Side-chain substitutions in a nanobody designed against an archaeal resolvase HTH domain-containing protein

The target, an archaeal resolvase HTH domain-containing protein or one domain of it, has the sequence: MSGEIIFEKRRRRKRKLMISENKVIFRKRLEHVFELPSDIAEWARKNVDILDWLVFDSPISAALRHPHSVRTLMYLLYARAQGIPIAQIAKRLDIAHEQLYRLERLLAKAGLKDTIYTLLRTKAAKEE

The starting binder, a nanobody of 112 residues, has the sequence: EVQLVESGGGLVQAGGSLRLSCVASGITLENNLNAWYRQPPGNERDWVATIIGDNTYYADSVKGRFTVSRDNAKNTLYLQMNSLEPEDTATYYCWDIKNSIWGQGTLVTVSS

Folding the sequences together gives this model.
Amino acid sequence: MSGEIIFEKRRRRKRKLMISENKVIFRKRLEHVFELPSDIAEWARKNVDILDWLVFDSPISAALRHPHSVRTLMYLLYARAQGIPIAQIAKRLDIAHEQLYRLERLLAKAGLKDTIYTLLRTKAAKEE
Amino acid sequence: EVQLVESGGGLVQAGGSLRLSCVASGITLENNLNAWYRQPPGNERDWVATIIGDNTYYADSVKGRFTVSRDNAKNTLYLQMNSLEPEDTATYYCWDIKNSIWGQGTLVTVSS
């Protein structure tokens, strides 16, 4: 252990969302763990700062308490960042279209949709 | 070269005020998500405030005391810090999400 800071670390972490390999780990009331397909997990790790802010600090954070909602958000944002039609990603991941559209409407209502989508697309193009 | 440069940190007594600035060069801050984070000595960075367009958002610990703003003409992000407490002691960083860059930080020390 590195000196006198041990008992304070858990309260002041930079990120509360952790993505290691294909696993997403986060604590909202309870600790949650779920897996992502490896391509989506790789994308999510590269965008973890945006995802962490959305899940924990943003005006939509209250709607993102359950791991299903967090995973659905990652699917939506991945599809929009990659230019994949919602029908295609929903079919691939066996998830109802309406769950993805509901989160998109939530982003729009919060004034976040266009800004977040632009940032994710711009970041993806820069890395290529 | 793309840079974010914070300034305005220093030593201040509890109850005092400071205004931090973050000047961007090589990029435009308008229509971007910009944030302030802080890192107390020996600890992880904590989120402080975010500005997106005309909307602002704050951590509970600073709400009502801190105000984030952006001057697009000066390409500068600000953090007005009022009613400072010793627990606000940290290095403050500005962050630009679009370009995935952080500033070098400016130290704020609040003494009693």
């Amino acid at each position: 252990m590195s000196g006198e800071i041990i008992f304070e670390k858990r309260r002041r972490r930079k990120r509360k969302l952790m993505i290691s390999e294909n696993k997403v780990i986060f604590r909202k009331r309870l600790e949650h763990v779920f897996e992502l397909p490896s391509d989506i997990a790789e994308w999510a790790r590269k965008n973890v700062d945006i995802l962490d802010w959305l899940v924990f600090d943003s005006p939509i954070s209250a709607a993102l308490r359950h791991p299903h909602s967090v995973r659905t958000l990652m699917y939506l944002l991945y599809a929009r960042a990659q230019g994949i039609p919602i029908a295609q990603i929903a079919k691939r991941l066996d998830i109802a279209h309406e769950q993805l559209y509901r989160l998109e409407r939530l982003l729009a209502k919060a004034g976040l949709k266009d800004t977040i989508y632009t940032l994710l697309r711009t970041k993806a193009a820069k890395e290529e | 070269e793309v840079q974010l440069v914070e300034s305005g940190g220093g030593l201040v007594q509890a109850g005092g005020s400071l205004r931090l600035s973050c000047v961007a060069s090589g990029i435009t801050l308008e229509n971007n998500l910009n944030a302030w984070y802080r890192q107390p000595p020996g600890n992880e960075r904590d989120w402080v405030a975010t500005i997106i367009g005309d909307n602002t958002y704050y951590a509970d610990s600073v709400k009502g005391r801190f105000t984030v703003s952006r001057d697009n003409a000066k390409n500068t992000l600000y953090l007005q810090m009022n009613s400072l407490e010793p627990e606000d002691t940290a290095t403050y960083y500005c962050w630009d999400i679009k370009n995935s860059i952080w500033g070098q930080g400016t130290l704020v020390t609040v003494s009693s």

The site is largely helical. At the outset, binder Leu33 in CDR1 and Thr50 and Ile52 in CDR2 gather around target Trp53, while CDR3 meets target Asp49, Ile50, Leu119 and Lys123. Binder Trp47 and Tyr57 rest on target Asp57 and Pro59, respectively. Numbering is sequential along each chain and follows no antibody scheme. All structures and binding outcomes here are computed, and none is measured. Each trial starts from the best design so far, called the parent sequence.

The first trial, p.Trp95His, replaces a CDR3 tryptophan lying against target Asp49. The binder ends up binding better in the prediction, and the substitution is kept. His95 only grazes Asp49, but the binder shifts, bringing its Tyr57 and Ile97 onto target Trp53 as its Ile52 leaves that ring. The smaller side chain may let the surrounding residues settle more favorably.

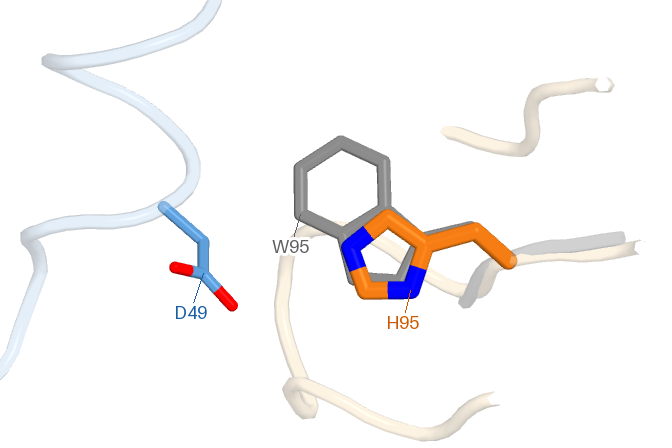
Close-up of p.Trp95His with the old binder laid onto the new pose, showing the old side chain in gray, the new in orange and target Asp49 in blue. The close-ups each come from a single predicted structure, whose polar contacts are dashed; the text follows the consensus of the predictions, so the two can differ.

In CDR2, p.Thr50Val alters a residue that both touches target Trp53 and hydrogen-bonds to it. In silico, affinity declines sharply, and Thr50 stays. The variant cannot be placed reliably on the target. Valine has nearly the shape of threonine but lacks its hydroxyl, which suggests that the hydrogen bond is an important anchor.

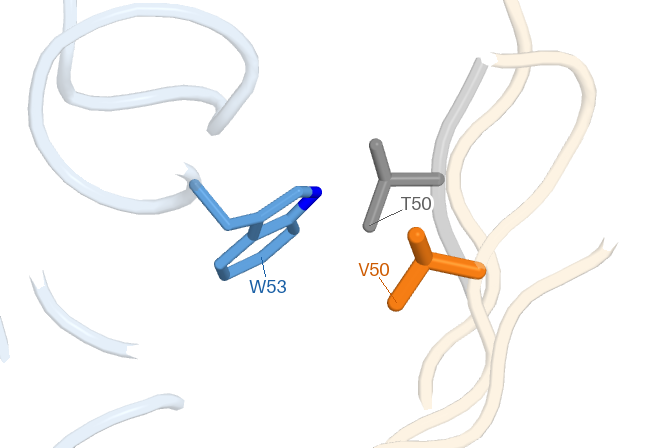
The p.Thr50Val substitution beside target Trp53.

The substitution p.Leu33Met changes a CDR1 leucine in contact with target Trp53 and Leu119. Binding is expected to rise, and Met33 enters the parent sequence. In a shifted pose, methionine keeps both contacts and reaches target Ile50, while binder Ile52 returns to Trp53. A flexible, unbranched chain probably conforms better to this hydrophobic patch.

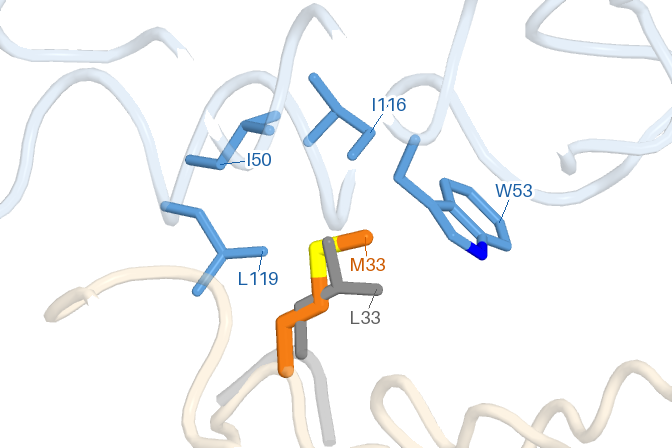
The p.Leu33Met substitution among target Ile50, Trp53, Ile116 and Leu119.

Next, p.Ile97Tyr replaces a CDR3 isoleucine that sits against target Asp49, Ile50 and Trp53. The modeled complex suggests tighter binding, and Tyr97 is carried forward. Tyrosine covers the same residues, and as the pose adjusts its backbone hydrogen-bonds to target Lys123, although binder Asn99 loses a bond to the backbone of target Ala125. The gain may reflect a better seating of the loop as much as the ring itself.

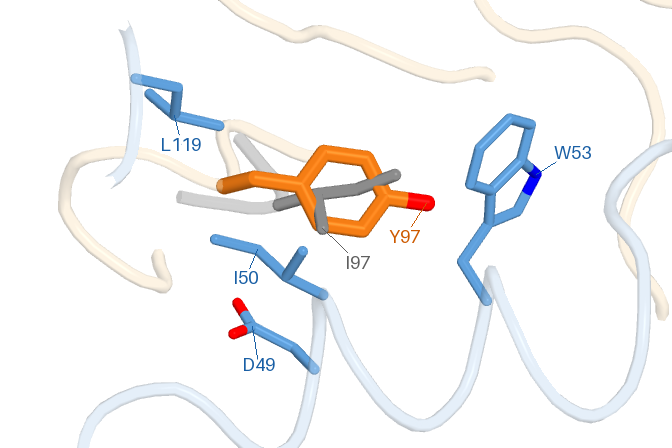
Overlay for p.Ile97Tyr, with target Asp49, Ile50, Trp53 and Leu119.

The trial of p.His95Gln exchanges a histidine that by now hydrogen-bonds to target Asp49. The variant is predicted to show much weaker binding than the parent sequence, which keeps His95. Glutamine makes the same bond, but the binder moves. Despite gains elsewhere, its Tyr57 loses a hydrogen bond to the backbone of target Ala110, and its Lys98 leaves target Leu119 and Thr122. Bonding to Asp49 thus seems insufficient, and the compact histidine ring may set a spacing that neither glutamine nor tryptophan reproduces.

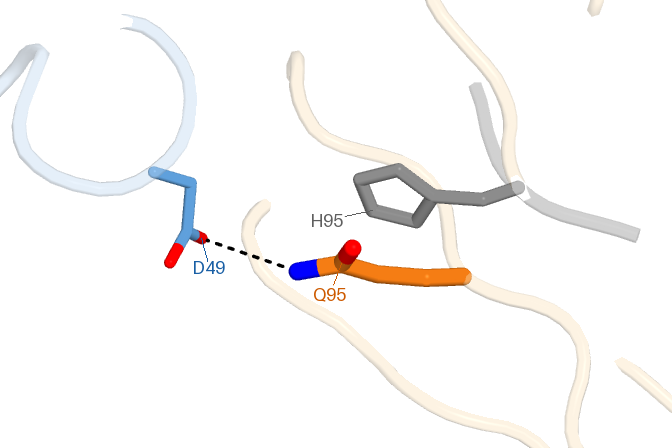
The p.His95Gln substitution beside target Asp49.

The combination p.Asn32Ser + p.Asn55Lys + p.Lys98Leu spans all three CDRs. Beforehand, Asn32 skims target Leu119, Asn55 hydrogen-bonds to the backbone of target Gly111, and Lys98 lies on target Leu119 and Thr122. Computed affinity turns out higher, and all three are adopted. Ser32 has no lasting contact and Lys55 only brushes Gly111, whereas Leu98 lies along target Leu119, Thr122, Lys123 and Lys126. Leucine plausibly suits the nonpolar stems of those lysines and avoids their charge repulsion, but this trial cannot apportion the credit.

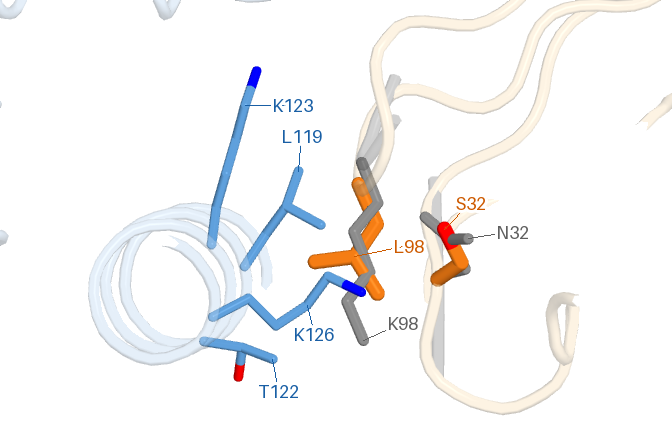
The p.Lys98Leu and p.Asn32Ser substitutions with target Leu119, Thr122, Lys123 and Lys126.

Another combination, p.Thr50Arg + p.Ile52Tyr + p.Tyr97Ile, changes the threonine bonded to target Trp53, the isoleucine on target Thr115 and the tyrosine over target Asp49, Ile50 and Trp53. As modeled, the binder ends up binding far worse, and none is retained. No dependable pose emerges. Losing the Thr50 hydroxyl could suffice, though crowding by the larger CDR2 residues and the return of Ile97 may contribute.

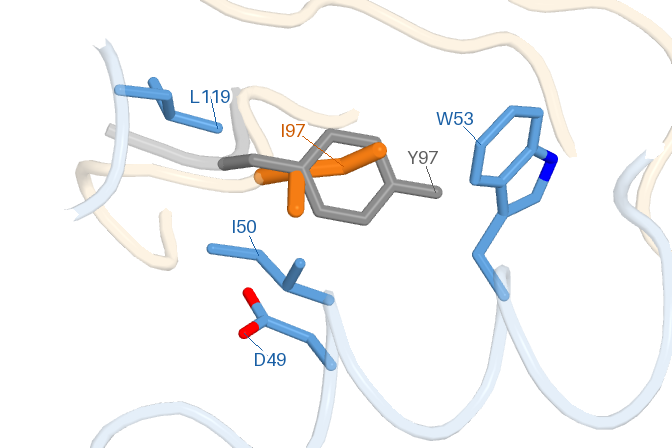
Overlay for p.Tyr97Ile, with target Asp49, Ile50, Trp53 and Leu119.

On its own, p.Tyr97Leu removes the ring that covers target Asp49, Ile50 and Trp53. In silico, affinity is on par with the parent sequence, which retains Tyr97. Leucine touches the same residues, and the backbone bond to target Lys123 passes to binder Leu98. Binder Met33 gains packing, while Asn99 and Ser100 lose hydrogen bonds. An aromatic ring therefore appears dispensable at position 97.

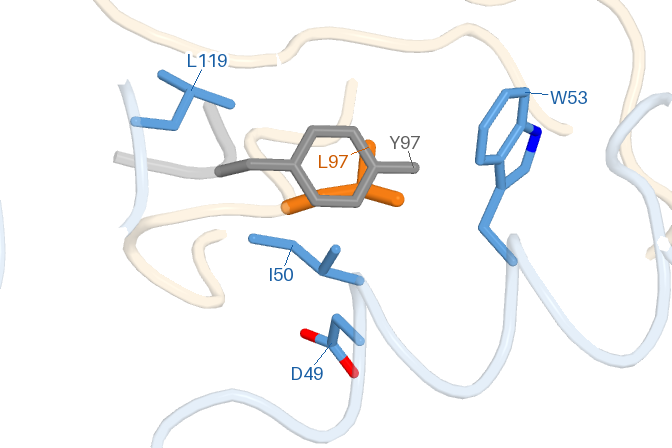
The p.Tyr97Leu substitution among target Asp49, Ile50, Trp53 and Leu119.

With p.Ile52Arg + p.Tyr97Ser + p.Ser100Pro, the trial alters the contact with target Thr115, the cover over target Asp49, Ile50 and Trp53, and a serine hydrogen-bonded to target Asp49 and Lys123. Binding is expected to fall steeply, and the set is discarded. The complex is too uncertain for contacts to be assigned. A new charge at 52, lost bulk at 97 and a constrained backbone at 100 are all possible causes.

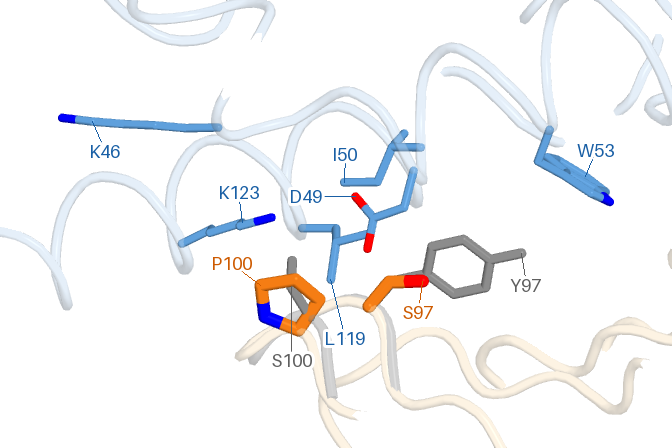
Overlay for p.Tyr97Ser and p.Ser100Pro, with target Lys46, Asp49, Ile50, Trp53, Leu119 and Lys123.

The substitution p.Asn99Asp places a charge on a CDR3 residue that hydrogen-bonds to target Lys126. The modeled complex suggests essentially unchanged binding, so Asn99 remains. Aspartate forms a salt bridge with the same lysine. The added attraction may be offset by the cost of drawing water away from the charged groups.

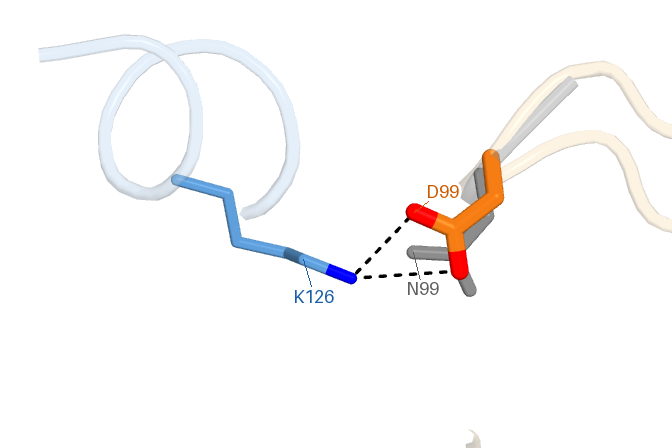
The p.Asn99Asp substitution beside target Lys126.

One position earlier, p.Leu98Asp replaces the leucine lying along target Leu119, Thr122, Lys123 and Lys126. The variant is predicted to bind more weakly than the parent sequence and is set aside. Aspartate makes only glancing contact with Leu119 and Lys123, the pose moves, and binder Tyr57, Asn99 and Ser100 lose hydrogen bonds. Despite its lysines, this stretch of helix seems to reward nonpolar coverage over an opposite charge.

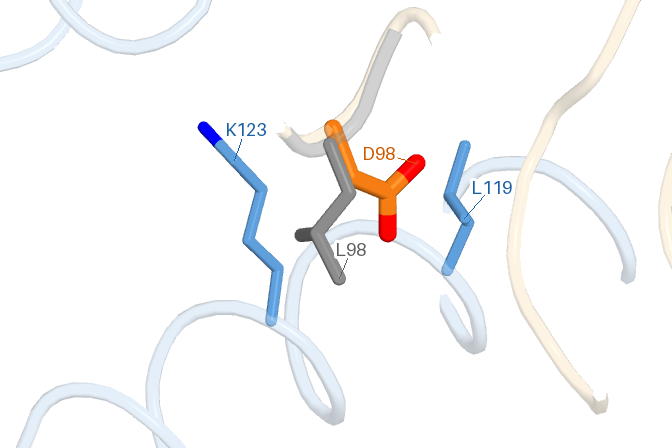
Overlay for p.Leu98Asp, with target Leu119 and Lys123.

The trial of p.Met33Leu restores the starting residue where methionine now touches target Trp53 and Leu119. Predicted affinity turns out much lower, and Met33 stays. The pose shifts, yet leucine touches the same residues, so the contacts do not explain the loss. Its direction does agree with the earlier comparison of these side chains.

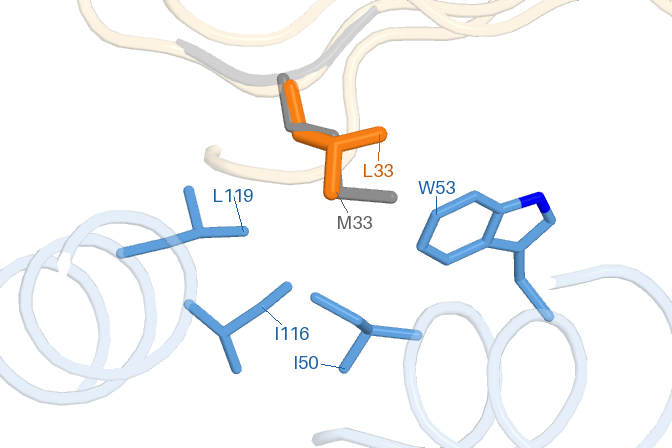
Overlay for p.Met33Leu, with target Ile50, Trp53, Ile116 and Leu119.

In p.Leu98Ile, an isomer replaces the leucine that spans target Leu119, Thr122, Lys123 and Lys126. Binding is expected to fall, and Leu98 is retained. Isoleucine holds Leu119 and Lys123 but misses Thr122 and Lys126, and binder Tyr57 and Asn99 give up hydrogen bonds. Because size and hydrophobicity hardly change, the likely cause is shape, with branching next to the backbone limiting coverage of the helix.

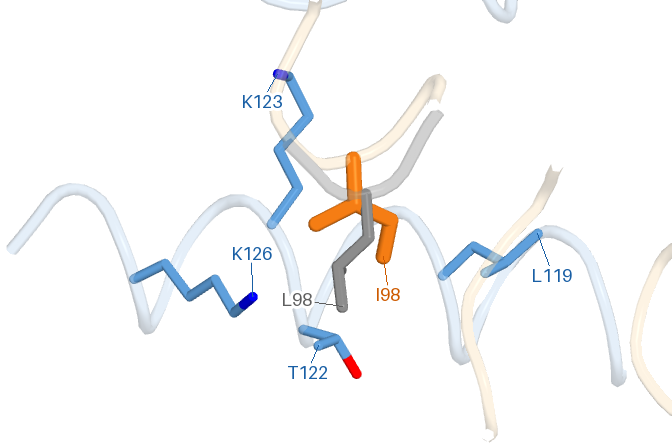
The p.Leu98Ile substitution with target Leu119, Thr122, Lys123 and Lys126.

The substitution p.Tyr97Val again changes the residue that covers target Asp49, Ile50 and Trp53 and bonds through its backbone to target Lys123. The modeled complex suggests greatly loosened binding, and the parent sequence stands. Valine keeps only Ile50, while the hydrogen bonds from binder His95 to Asp49 and from binder Ser100 to Lys123 disappear. It is probably too short to span a patch that leucine and tyrosine both cover.

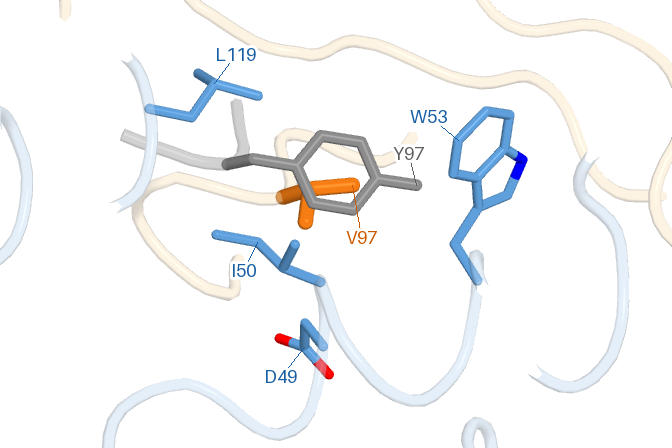
The p.Tyr97Val substitution among target Asp49, Ile50, Trp53 and Leu119.

The set p.Lys55Gln + p.Tyr97Glu + p.Asn99Trp alters that same tyrosine, the lysine brushing target Gly111 and the asparagine bonded to target Lys126. The variant is predicted to show weaker binding and is not adopted. In a shifted pose, Gln55 remains marginal and Trp99 leans on Lys126, while Glu97 touches target Ile50 but leaves Trp53 and brings its charge near Asp49. Repulsion between the carboxylates is plausible, although the substitutions are not tested separately.

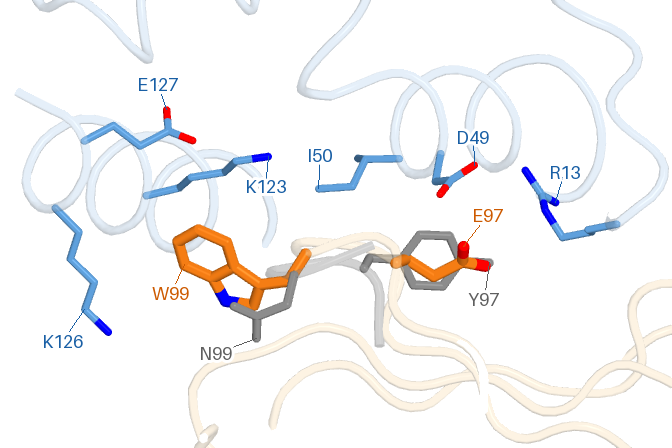
Overlay for p.Tyr97Glu and p.Asn99Trp, with target Arg13, Asp49, Ile50, Lys123, Lys126 and Glu127.

In CDR2, p.Lys55His replaces a lysine that scarcely reaches target Gly111. Computed affinity turns out about the same, and Lys55 stays. Histidine rests more fully on Gly111, but contact with this loop residue apparently adds little.

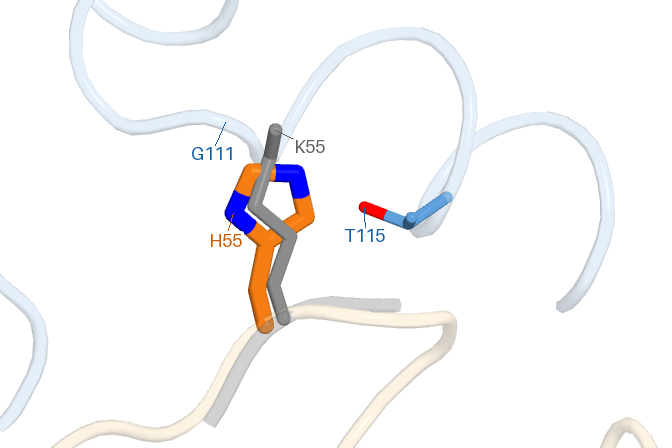
The p.Lys55His substitution near target Gly111 and Thr115.

The substitution p.Met33Phe puts a ring where methionine meets target Trp53 and Leu119. The binder ends up binding worse in the prediction, and Met33 is kept. Phenylalanine retains those contacts and adds target Ile50 and Ile116, and binder Ile52 regains Trp53, but binder Leu98 loses target Lys123. Wider contact need not mean a better fit, and the rigid ring may be harder to accommodate than methionine.

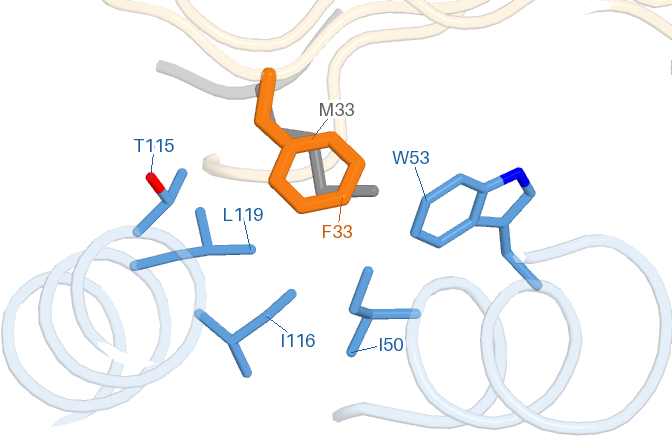
The p.Met33Phe substitution among target Ile50, Trp53, Thr115, Ile116 and Leu119.

The best design overall carries p.Asn32Ser + p.Leu33Met + p.Asn55Lys + p.Trp95His + p.Ile97Tyr + p.Lys98Leu. It is predicted to bind far better than the starting nanobody, through a confidently modeled interface.

Its sequence is: EVQLVESGGGLVQAGGSLRLSCVASGITLENSMNAWYRQPPGNERDWVATIIGDKTYYADSVKGRFTVSRDNAKNTLYLQMNSLEPEDTATYYCHDYLNSIWGQGTLVTVSS

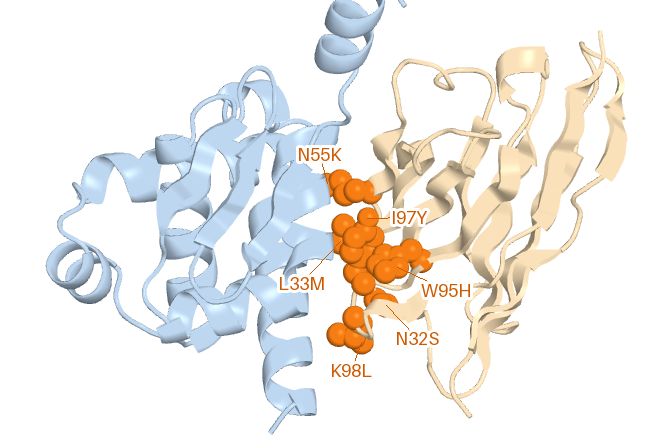
The whole final complex, with the target in pale blue, the binder in pale orange and side chains that differ from the start as orange spheres.

The predictions favor a binder that surrounds target Trp53 and extends along the helix bearing Leu119. Around Trp53, they favor a small hydrogen-bonding threonine at binder position 50 and a flexible methionine at 33. Binder Trp47 and Tyr57 also touch this ring, and Ile52 meets target Thr115, though none of these is varied alone. In CDR3, the preference is for histidine at 95 facing target Asp49, tyrosine or leucine at 97 spanning target Asp49, Ile50 and Trp53, and leucine at 98 along target Leu119, Thr122, Lys123 and Lys126. Binder Asn99 and Ser100 add hydrogen bonds to nearby charged residues, with aspartate tolerated at 99, as histidine is at the peripheral position 55.

The same predictions argue against removing the hydroxyl at 50, against leucine or phenylalanine at 33, and against tryptophan or glutamine at 95. They also disfavor side chains branched next to the backbone at 97 and 98, and acidic residues at 98 and, less certainly, at 97. On this target, modeled binding benefits more from side chains of fitting shape than from added contacts or complementary charge alone.